# Designing a minibinder against a CIA30 family protein

Our target is a CIA30 family protein from Rhodobacterales.

Target sequence: MQSITAFTWRYAADTVMGGVSTGRGWVEDGVLRLQGTVSTANNGGFIQIRADLPHGLSGDAVHLRVRGNGERYFVHLRSIHSTRPWLSYRAGFDTGPEWAEVTLPLGAFSPSRDPLPAQIRAEDVRSIGIVAYGRDHDADVRVSHIGV

Starting binder sequence: MKITKFKRESDGDSASVFLEIEYDGETYYTRLFALDYDEDTNTYYLYFAVSKDEDDSSFLDGFDFKVEGLDVGDPDVLKDLVLELFEIWLEKQ

In silico complex, binder last:
């Protein structure tokens, strides 16, 4: 597993197209933080933080060292086949108040839509995102290490 | 041509606006997606898509582009932009 400081992280929210979620994504003291309020108003409903993975994954799973506020979060992977904005592979994970390791095998990721291949290949991955979405809730998740 | 529907959409990967446009007796289904926003330059990186029906699995064509200073909160600004993009797409047909 690598420290999250090995990656360049960028925050985004549904406000980029008129949603009203609020939040921040940043790195502090070697910890990636995604924090805010997810709102589905104006047909929005997400905040996220994402990094490019120009050389893909080195293994057959995404590994995270995480803690959070008890909410469920998602990893979104985009691949060389994600030629349209709505195409990604997705898998969820739960959080608790203490640091824990989470393993998300690539086989557990579901493609969002056709025409994505049913299974994502490690070498084809090009970005990874940590996402809070889908309902009104407070987001507070921290990541110290990722295995990609 | 005339816009007959406008709505905002999101799915955790992206946020978009969906528009139905009537032109020459037919209805076209369009979306404008936000791919990225650079706050230092106030630049939106966008993707315009046209589909055969409301279901995005019926995708026909699309292209990316960028715009500085776009007021994404104003539906009329977005409608005007989409009509311009739709005209560009029509000229290619």
């Amino acid at each position: 597993m690598q420290s999250i400081t090995a990656f360049t992280w960028r925050y985004a929210a549904d406000t980029v197209m008129g949603g009203v979620s609020t939040g921040r994504g940043w790195v502090e003291d070697g910890v990636l933080r995604l924090q805010g309020t997810v709102s589905t108003a104006n047909n929005g409903g997400f905040i996220q933080i994402r990094a490019d993975l120009p050389h893909g994954l080195s293994g057959d799973a995404v590994h995270l060292r995480v803690r959070g506020n008890g909410e469920r979060y998602f990893v979104h992977l985009r691949s060389i086949h994600s030629t349209r904005p709505w195409l990604s592979y997705r898998a969820g994970f739960d959080t608790g108040p203490e640091w824990a390791e989470v393993t998300l095998p690539l086989g557990a990721f579901s493609p969002s839509r056709d025409p994505l291949p049913a299974q994502i290949r490690a070498e084809d991955v090009r970005s990874i995102g940590i996402v809070a979405y889908g309902r009104d809730h407070d987001a507070d998740v921290r990541v110290s290490h990722i295995g990609v | 041509m005339k816009i007959t529907k406008f709505k905002r959409e999101s799915d955790g990967d992206s946020a978009s606006v969906f528009l139905e446009i009537e032109y020459d007796g037919e209805t076209y289904y369009t979306r404008l997606f936000a791919l990225d926003y650079d706050e230092d330059t106030n630049t939106y990186y966008l993707y315009f898509a046209v589909s055969k029906d409301e279901d995005d699995s019926s995708f026909l064509d699309g292209f990316d582009f960028k715009v500085e200073g776009l007021d994404v909160g104003d539906p009329d600004v977005l409608k005007d932009l989409v009509l311009e993009l739709f005209e560009i797409w029509l000229e290619k047909q």

Every structure and effect here is a computational prediction, assessed at the interface rather than measured.

## The binder's loops

Let's begin with V72I, which is predicted to weaken binding. V72 sits in a binder loop, against the target's V16 and M17. Isoleucine is just one carbon larger, yet it keeps only M17. Elsewhere, the binder's S10, Y44 and L78 lose their packing on target F46, V16 and M17, respectively. The extra bulk may shift how the binder sits, and we keep the starting sequence as our working design.

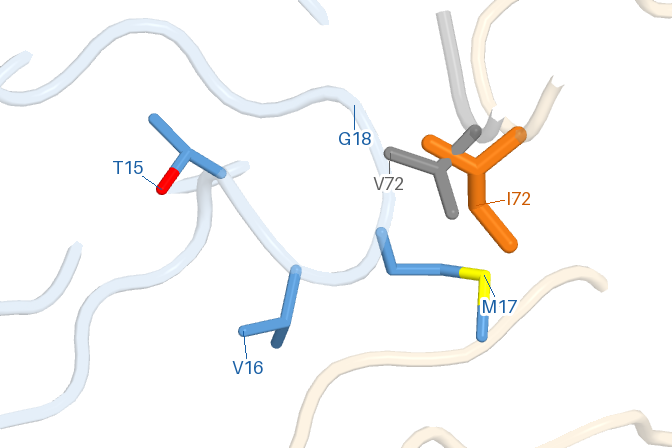
V72I near target V16 and M17, with the old side chain in gray, the new one in orange and target residues in blue. These views use one predicted model apiece and draw its polar contacts as dashes; the description keeps to bonds found in a majority of the models.

Next comes F59Q, and the prediction is neutral. In its loop, the binder's F59 lies against target R84 and W86, both natural partners for an aromatic ring. Glutamine finds no lasting contact, and the binder's Y47 and A49 come away from target P85 and W86. The contacts don't explain why these losses cost so little. We keep F59.

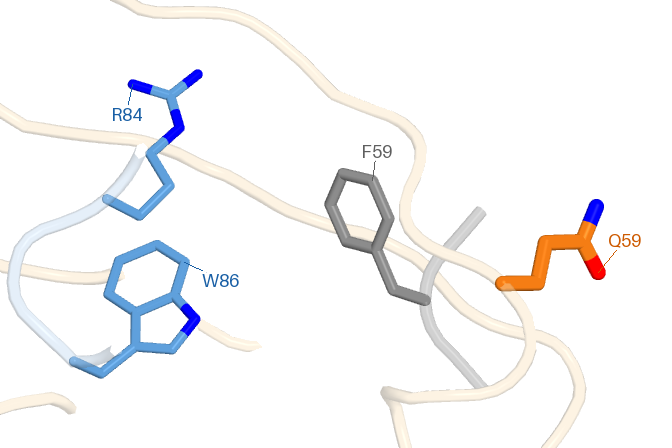
F59Q beside target R84 and W86.

What about D56E? This mutation is expected to reduce affinity. The binder's loop residue D56 rests against target R113 and forms a salt bridge with it. Glutamate has the same charge on a longer arm, but only grazes target R84 and R113. Placement of the charge seems to matter, so aspartate stays.

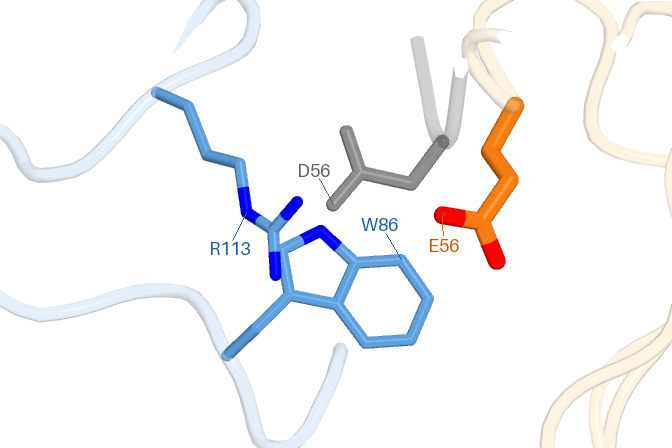
D56E with target W86 and R113.

Back at binder position 59, F59L is predicted to leave binding about the same. Where the ring lay on target R84 and W86, leucine just brushes W86 and R113. The binder also loses the salt bridge from D11 to target R113, and the packing of A49 and D56 on target W86 and R113. Again the ring looks dispensable, but replacing it gains nothing, and we leave it.

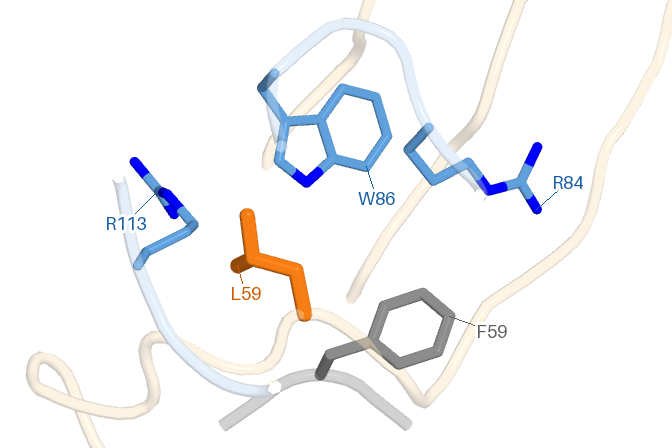
F59L among target R84, W86 and R113.

In another binder loop, D13L is predicted to be neutral. D13 makes salt bridges with target R50 and R90 and hydrogen bonds with H76 and S88. Leucine keeps the backbone hydrogen bond to target Q48 and leans on H76 and S88 instead. Nearby, binder S10 loses hydrogen bonds to the target backbone at N43 and G44, and binder D11 loses its bridge to target R90. Perhaps nonpolar packing offsets these polar losses. The working design retains D13.

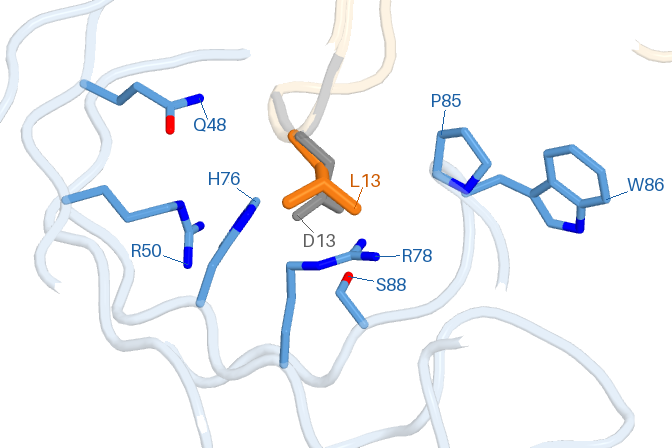
D13L surrounded by target Q48, R50, H76 and S88.

## The strands and their neighboring loops

Now take a pair, A15L/D56S, which is predicted to weaken binding sharply. On the binder's second strand, A15 fits against target D14, M17 and F46, while binder D56 pairs with target R113. The mutant cannot be placed reliably on the target, so we have no new contacts to read. Leucine may crowd a small space, and serine gives up a charge, but we can't separate the two. We take neither.

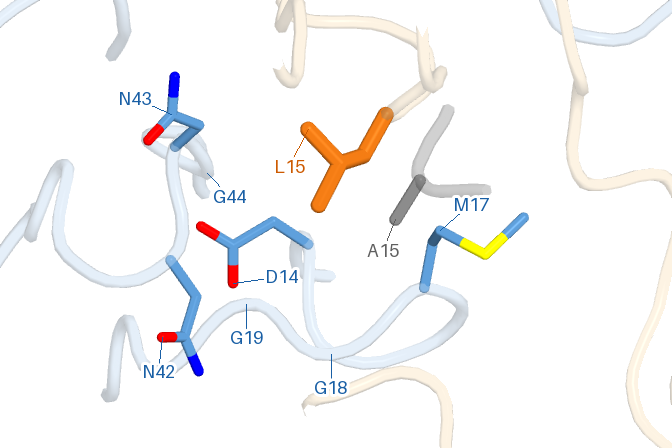
A15L near target D14, M17 and N43.

With G12V, we expect a large drop in affinity. This binder loop glycine hydrogen bonds through its backbone to target Q48. Valine trades that bond for packing on target H76, R90 and Y133. Meanwhile, binder D13 loses its links to target S88 and R90, and binder L78 leaves target M17. Glycine allows backbone shapes that valine resists, so the loop may be distorted despite its new contacts. G12 stays.

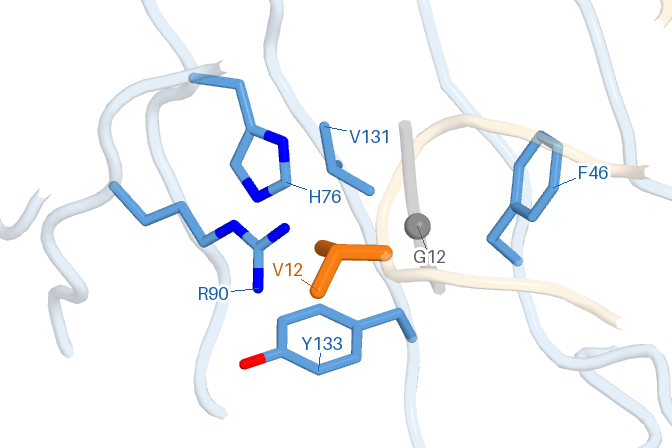
G12V with target F46, H76, R90 and Y133.

On the binder's third strand, F33I/A34L is predicted to be strongly deleterious. These neighbors face different patches: F33 meets target P85 and W86, and A34 meets target V16 and M17. With both changed, no trustworthy bound arrangement emerges. Losing the flat ring, enlarging the alanine, or both could be responsible, and we set the pair aside.

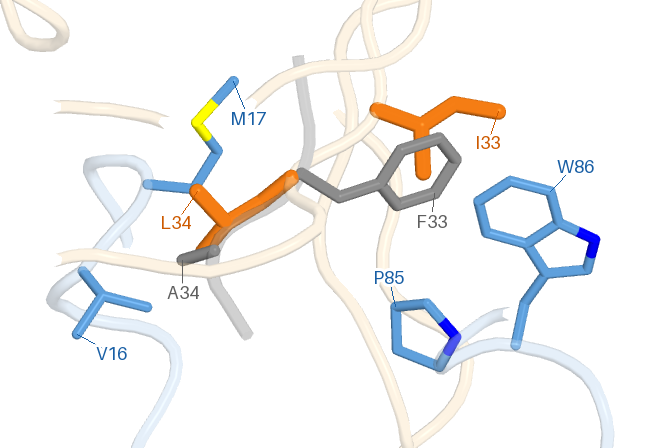
F33I/A34L alongside target V16, M17, P85 and W86.

Our next design, R8Y/V72I, is expected to reduce affinity greatly. R8, on the binder's first strand, hydrogen bonds to the backbone of target M17, touches N42, and uses its own backbone to bond with N43. Binder V72 covers target V16 and M17. The mutant's position on the target is uncertain. V72I was already unfavorable alone, and tyrosine may add to the damage by removing arginine's hydrogen bond donors. The working design is unchanged.

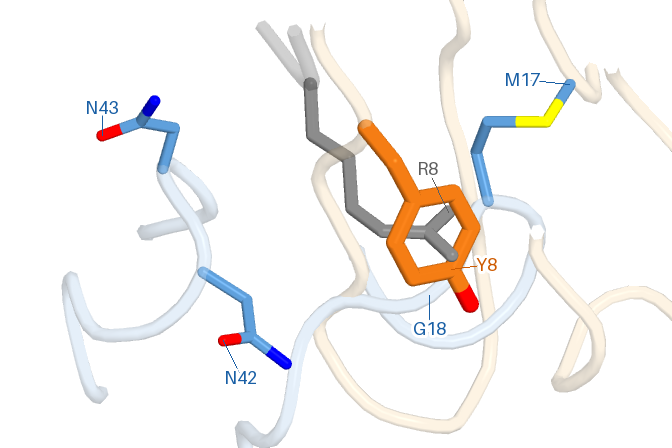
R8Y, overlaid on the earlier design's pose, near target M17, N42 and N43.

Further along that strand, S10T is predicted to strengthen binding substantially. Serine hydrogen bonds with the target backbone at N43 and G44 and packs against G44 and F46. Threonine keeps the packing and a bond to N43. In the adjoining binder loop, D13 settles against target F46 and Q48 and loses its bond to S88, while binder G12 and D13 give up their backbone bonds to target Q48.

So a design can improve while shedding hydrogen bonds. Threonine favors strand geometry and adds a methyl group, which may improve the fit here. We carry S10T into the working design.

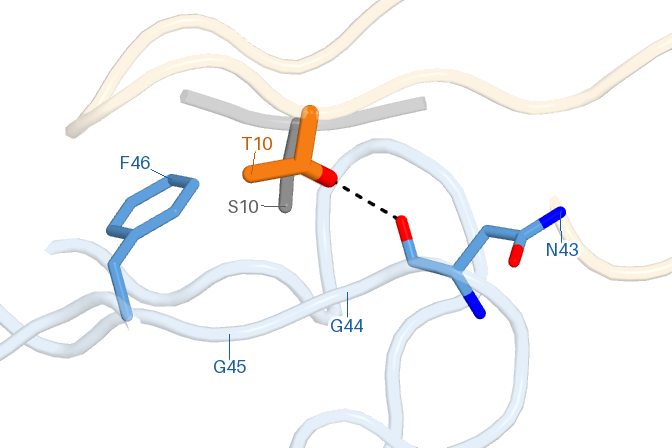
S10T against target N43, G44, G45 and F46.

## Around the target's M17 and W86

On that background, A34G is expected to enhance affinity. The third-strand alanine presses on target V16 and M17, whereas glycine hardly reaches them. The binder's L32 and L78 regain contact with M17, although its A15 leaves target F46 and its V72 leaves target V16. Removing a methyl group may let M17 settle among the surrounding side chains, which would also fit the poor result for the pair containing A34L. A34G joins S10T in the working design.

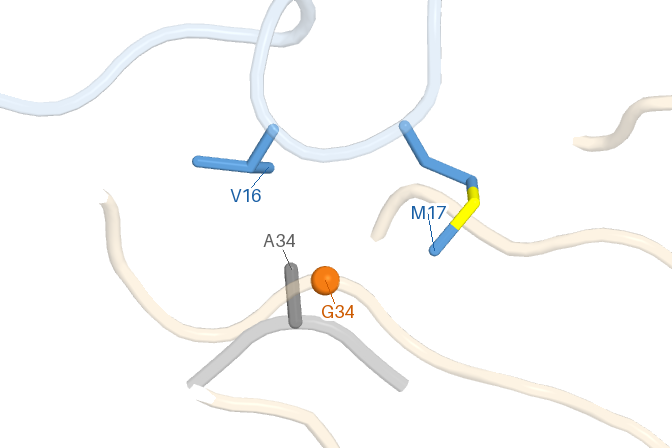
A34G facing target V16 and M17.

For S14T, on the binder's second strand, no real change in binding is predicted. Serine and threonine both merely skim target F46, P85 and W86, so the added methyl group apparently has little to work with. We stay with serine.

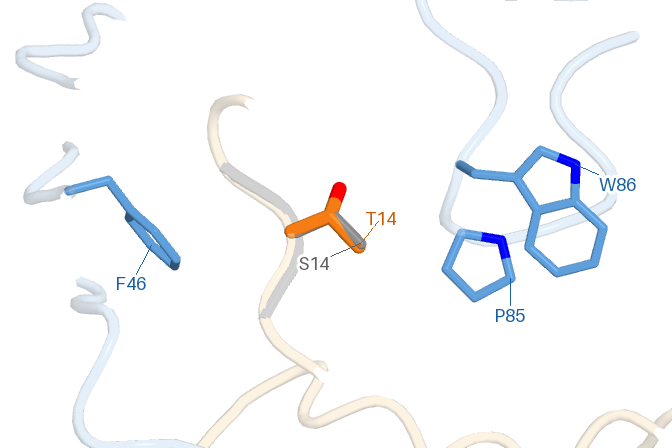
S14T near target F46, P85 and W86.

Now consider L32Y. It is predicted to weaken binding severely. The third-strand leucine nestles against target M17, but tyrosine scarcely contacts it. Binder L78 also loses M17, binder R8 loses its backbone bond to target N43, and binder F59 leaves target W86. New contacts from binder D11, A15 and R31 to target R90, M17 and W86, respectively, don't compensate. A rigid ring with a polar tip probably fits poorly beside the methionine, so we keep leucine.

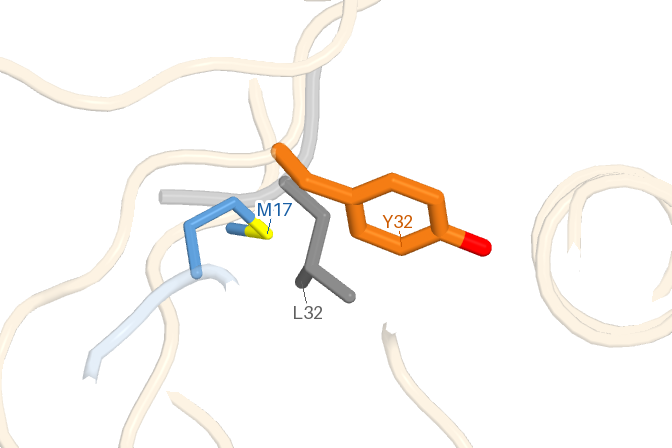
L32Y next to target M17.

The pair R8E/L32S is predicted to be highly deleterious. In the working design, R8 bonds with target M17 and N43, and L32 gives M17 a nonpolar surface. Glutamate's side chain cannot donate a hydrogen bond as arginine's does, and serine offers little for packing. Either could matter, but the model gives no dependable complex to inspect. Both mutations are dropped.

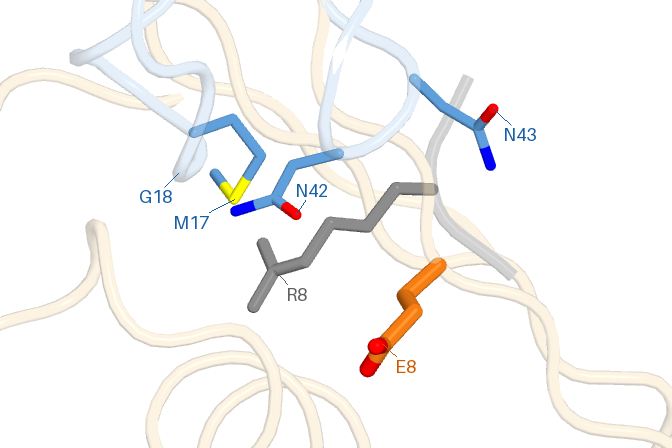
R8E, overlaid on the earlier design's pose, with target M17, G18, N42 and N43.

Turning to D11M/D56Q, we see a steep fall in expected affinity. The binder's first-strand D11 forms salt bridges with target R90 and R113, and its D56 pairs with R113 while touching target W86. Methionine lies on W86 instead, and glutamine has no consistent partner. Binder S14 gains contact with W86 as binder A49 loses it. Leaving the arginines without these acids is a plausible cause, though we can't divide the blame. Both aspartates stay.

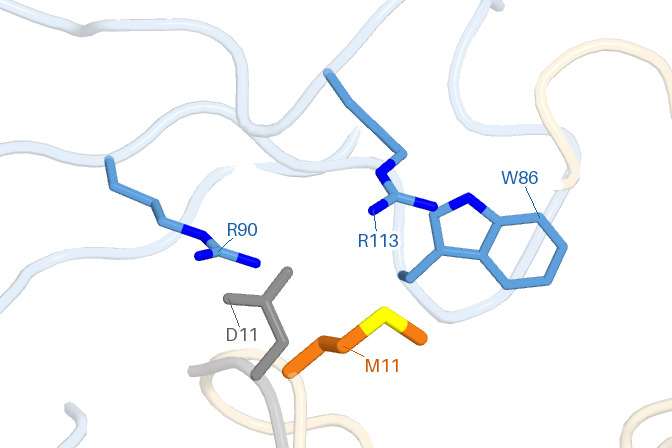
D11M among target W86, R90 and R113.

On the binder's fourth strand, S51F is predicted to have a neutral effect. Serine has no regular contact with the target, while phenylalanine reaches its W86. However, binder D56 loses its own packing on that tryptophan, so we may simply be exchanging one contact for another. We don't adopt it.

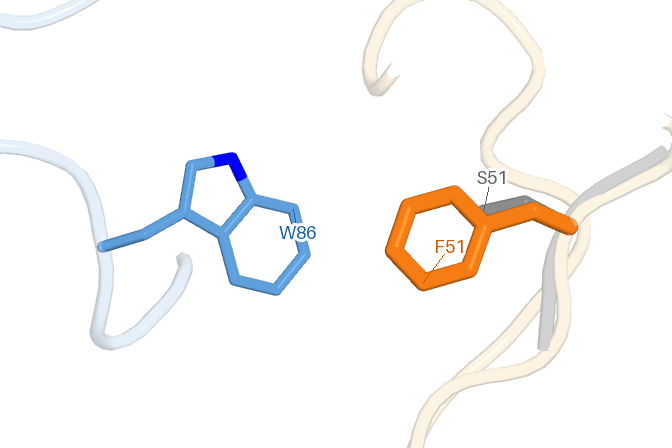
S51F beside target W86.

Then we have S14T/G73N, which is predicted to be beneficial. Binder position 14 still only skims target F46, P85 and W86. At binder loop position 73, glycine has no stable contact, and asparagine just grazes target G18. Binder A15 gains packing on target D14, while binder D13 leaves target F46. Since S14T alone was neutral, we can infer that G73N contributes, by itself or together with threonine, though these faint contacts don't show how. We carry both forward.

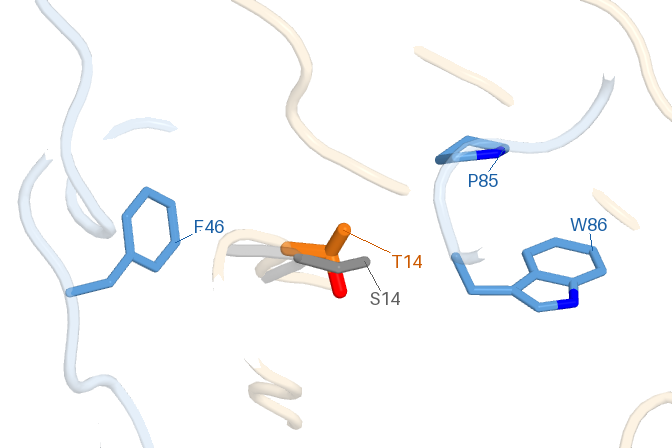
S14T with target F46, P85 and W86.

## The whole interface

Our best design is S10T/S14T/A34G/G73N. Its complex is modelled with confidence, and it is predicted to bind much more strongly than the starting design.

Final binder sequence: MKITKFKRETDGDTASVFLEIEYDGETYYTRLFGLDYDEDTNTYYLYFAVSKDEDDSSFLDGFDFKVEGLDVNDPDVLKDLVLELFEIWLEKQ

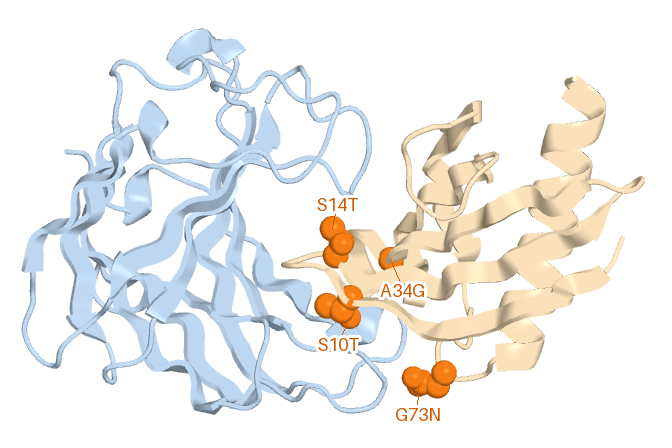
The whole final complex, with the target in pale blue, the binder in pale orange and side chains that differ from the start as orange spheres.

So what does this target want from a binder? Around its V16 and M17, the predictions favor a close-fitting, largely nonpolar surface, supplied by binder V17, L32, Y44, V72 and L78, with glycine at 34 apparently leaving room. Along the target loop at N43 to G45, they favor threonine at binder position 10, the clearest single gain. Binder R8 holds on nearby through hydrogen bonds to target M17 and N43.

The target's arginines are met by acids: binder D11 pairs with R90 and R113, D13 with R50, and D36 with target R10, although leucine is tolerated at binder position 13. Aspartate is preferred to glutamate at binder position 56, which ends up engaging target W86. The target patch from R84 to W86 is covered by binder F33, L35, Y47, A49 and F59, with some freedom at 59.

The predictions argue against added bulk beside target M17, against valine in place of binder G12, and against removing the acids at binder positions 11 and 56 together. They favor small adjustments of fit that preserve the nonpolar surface around the methionine and keep acids within reach of the arginines.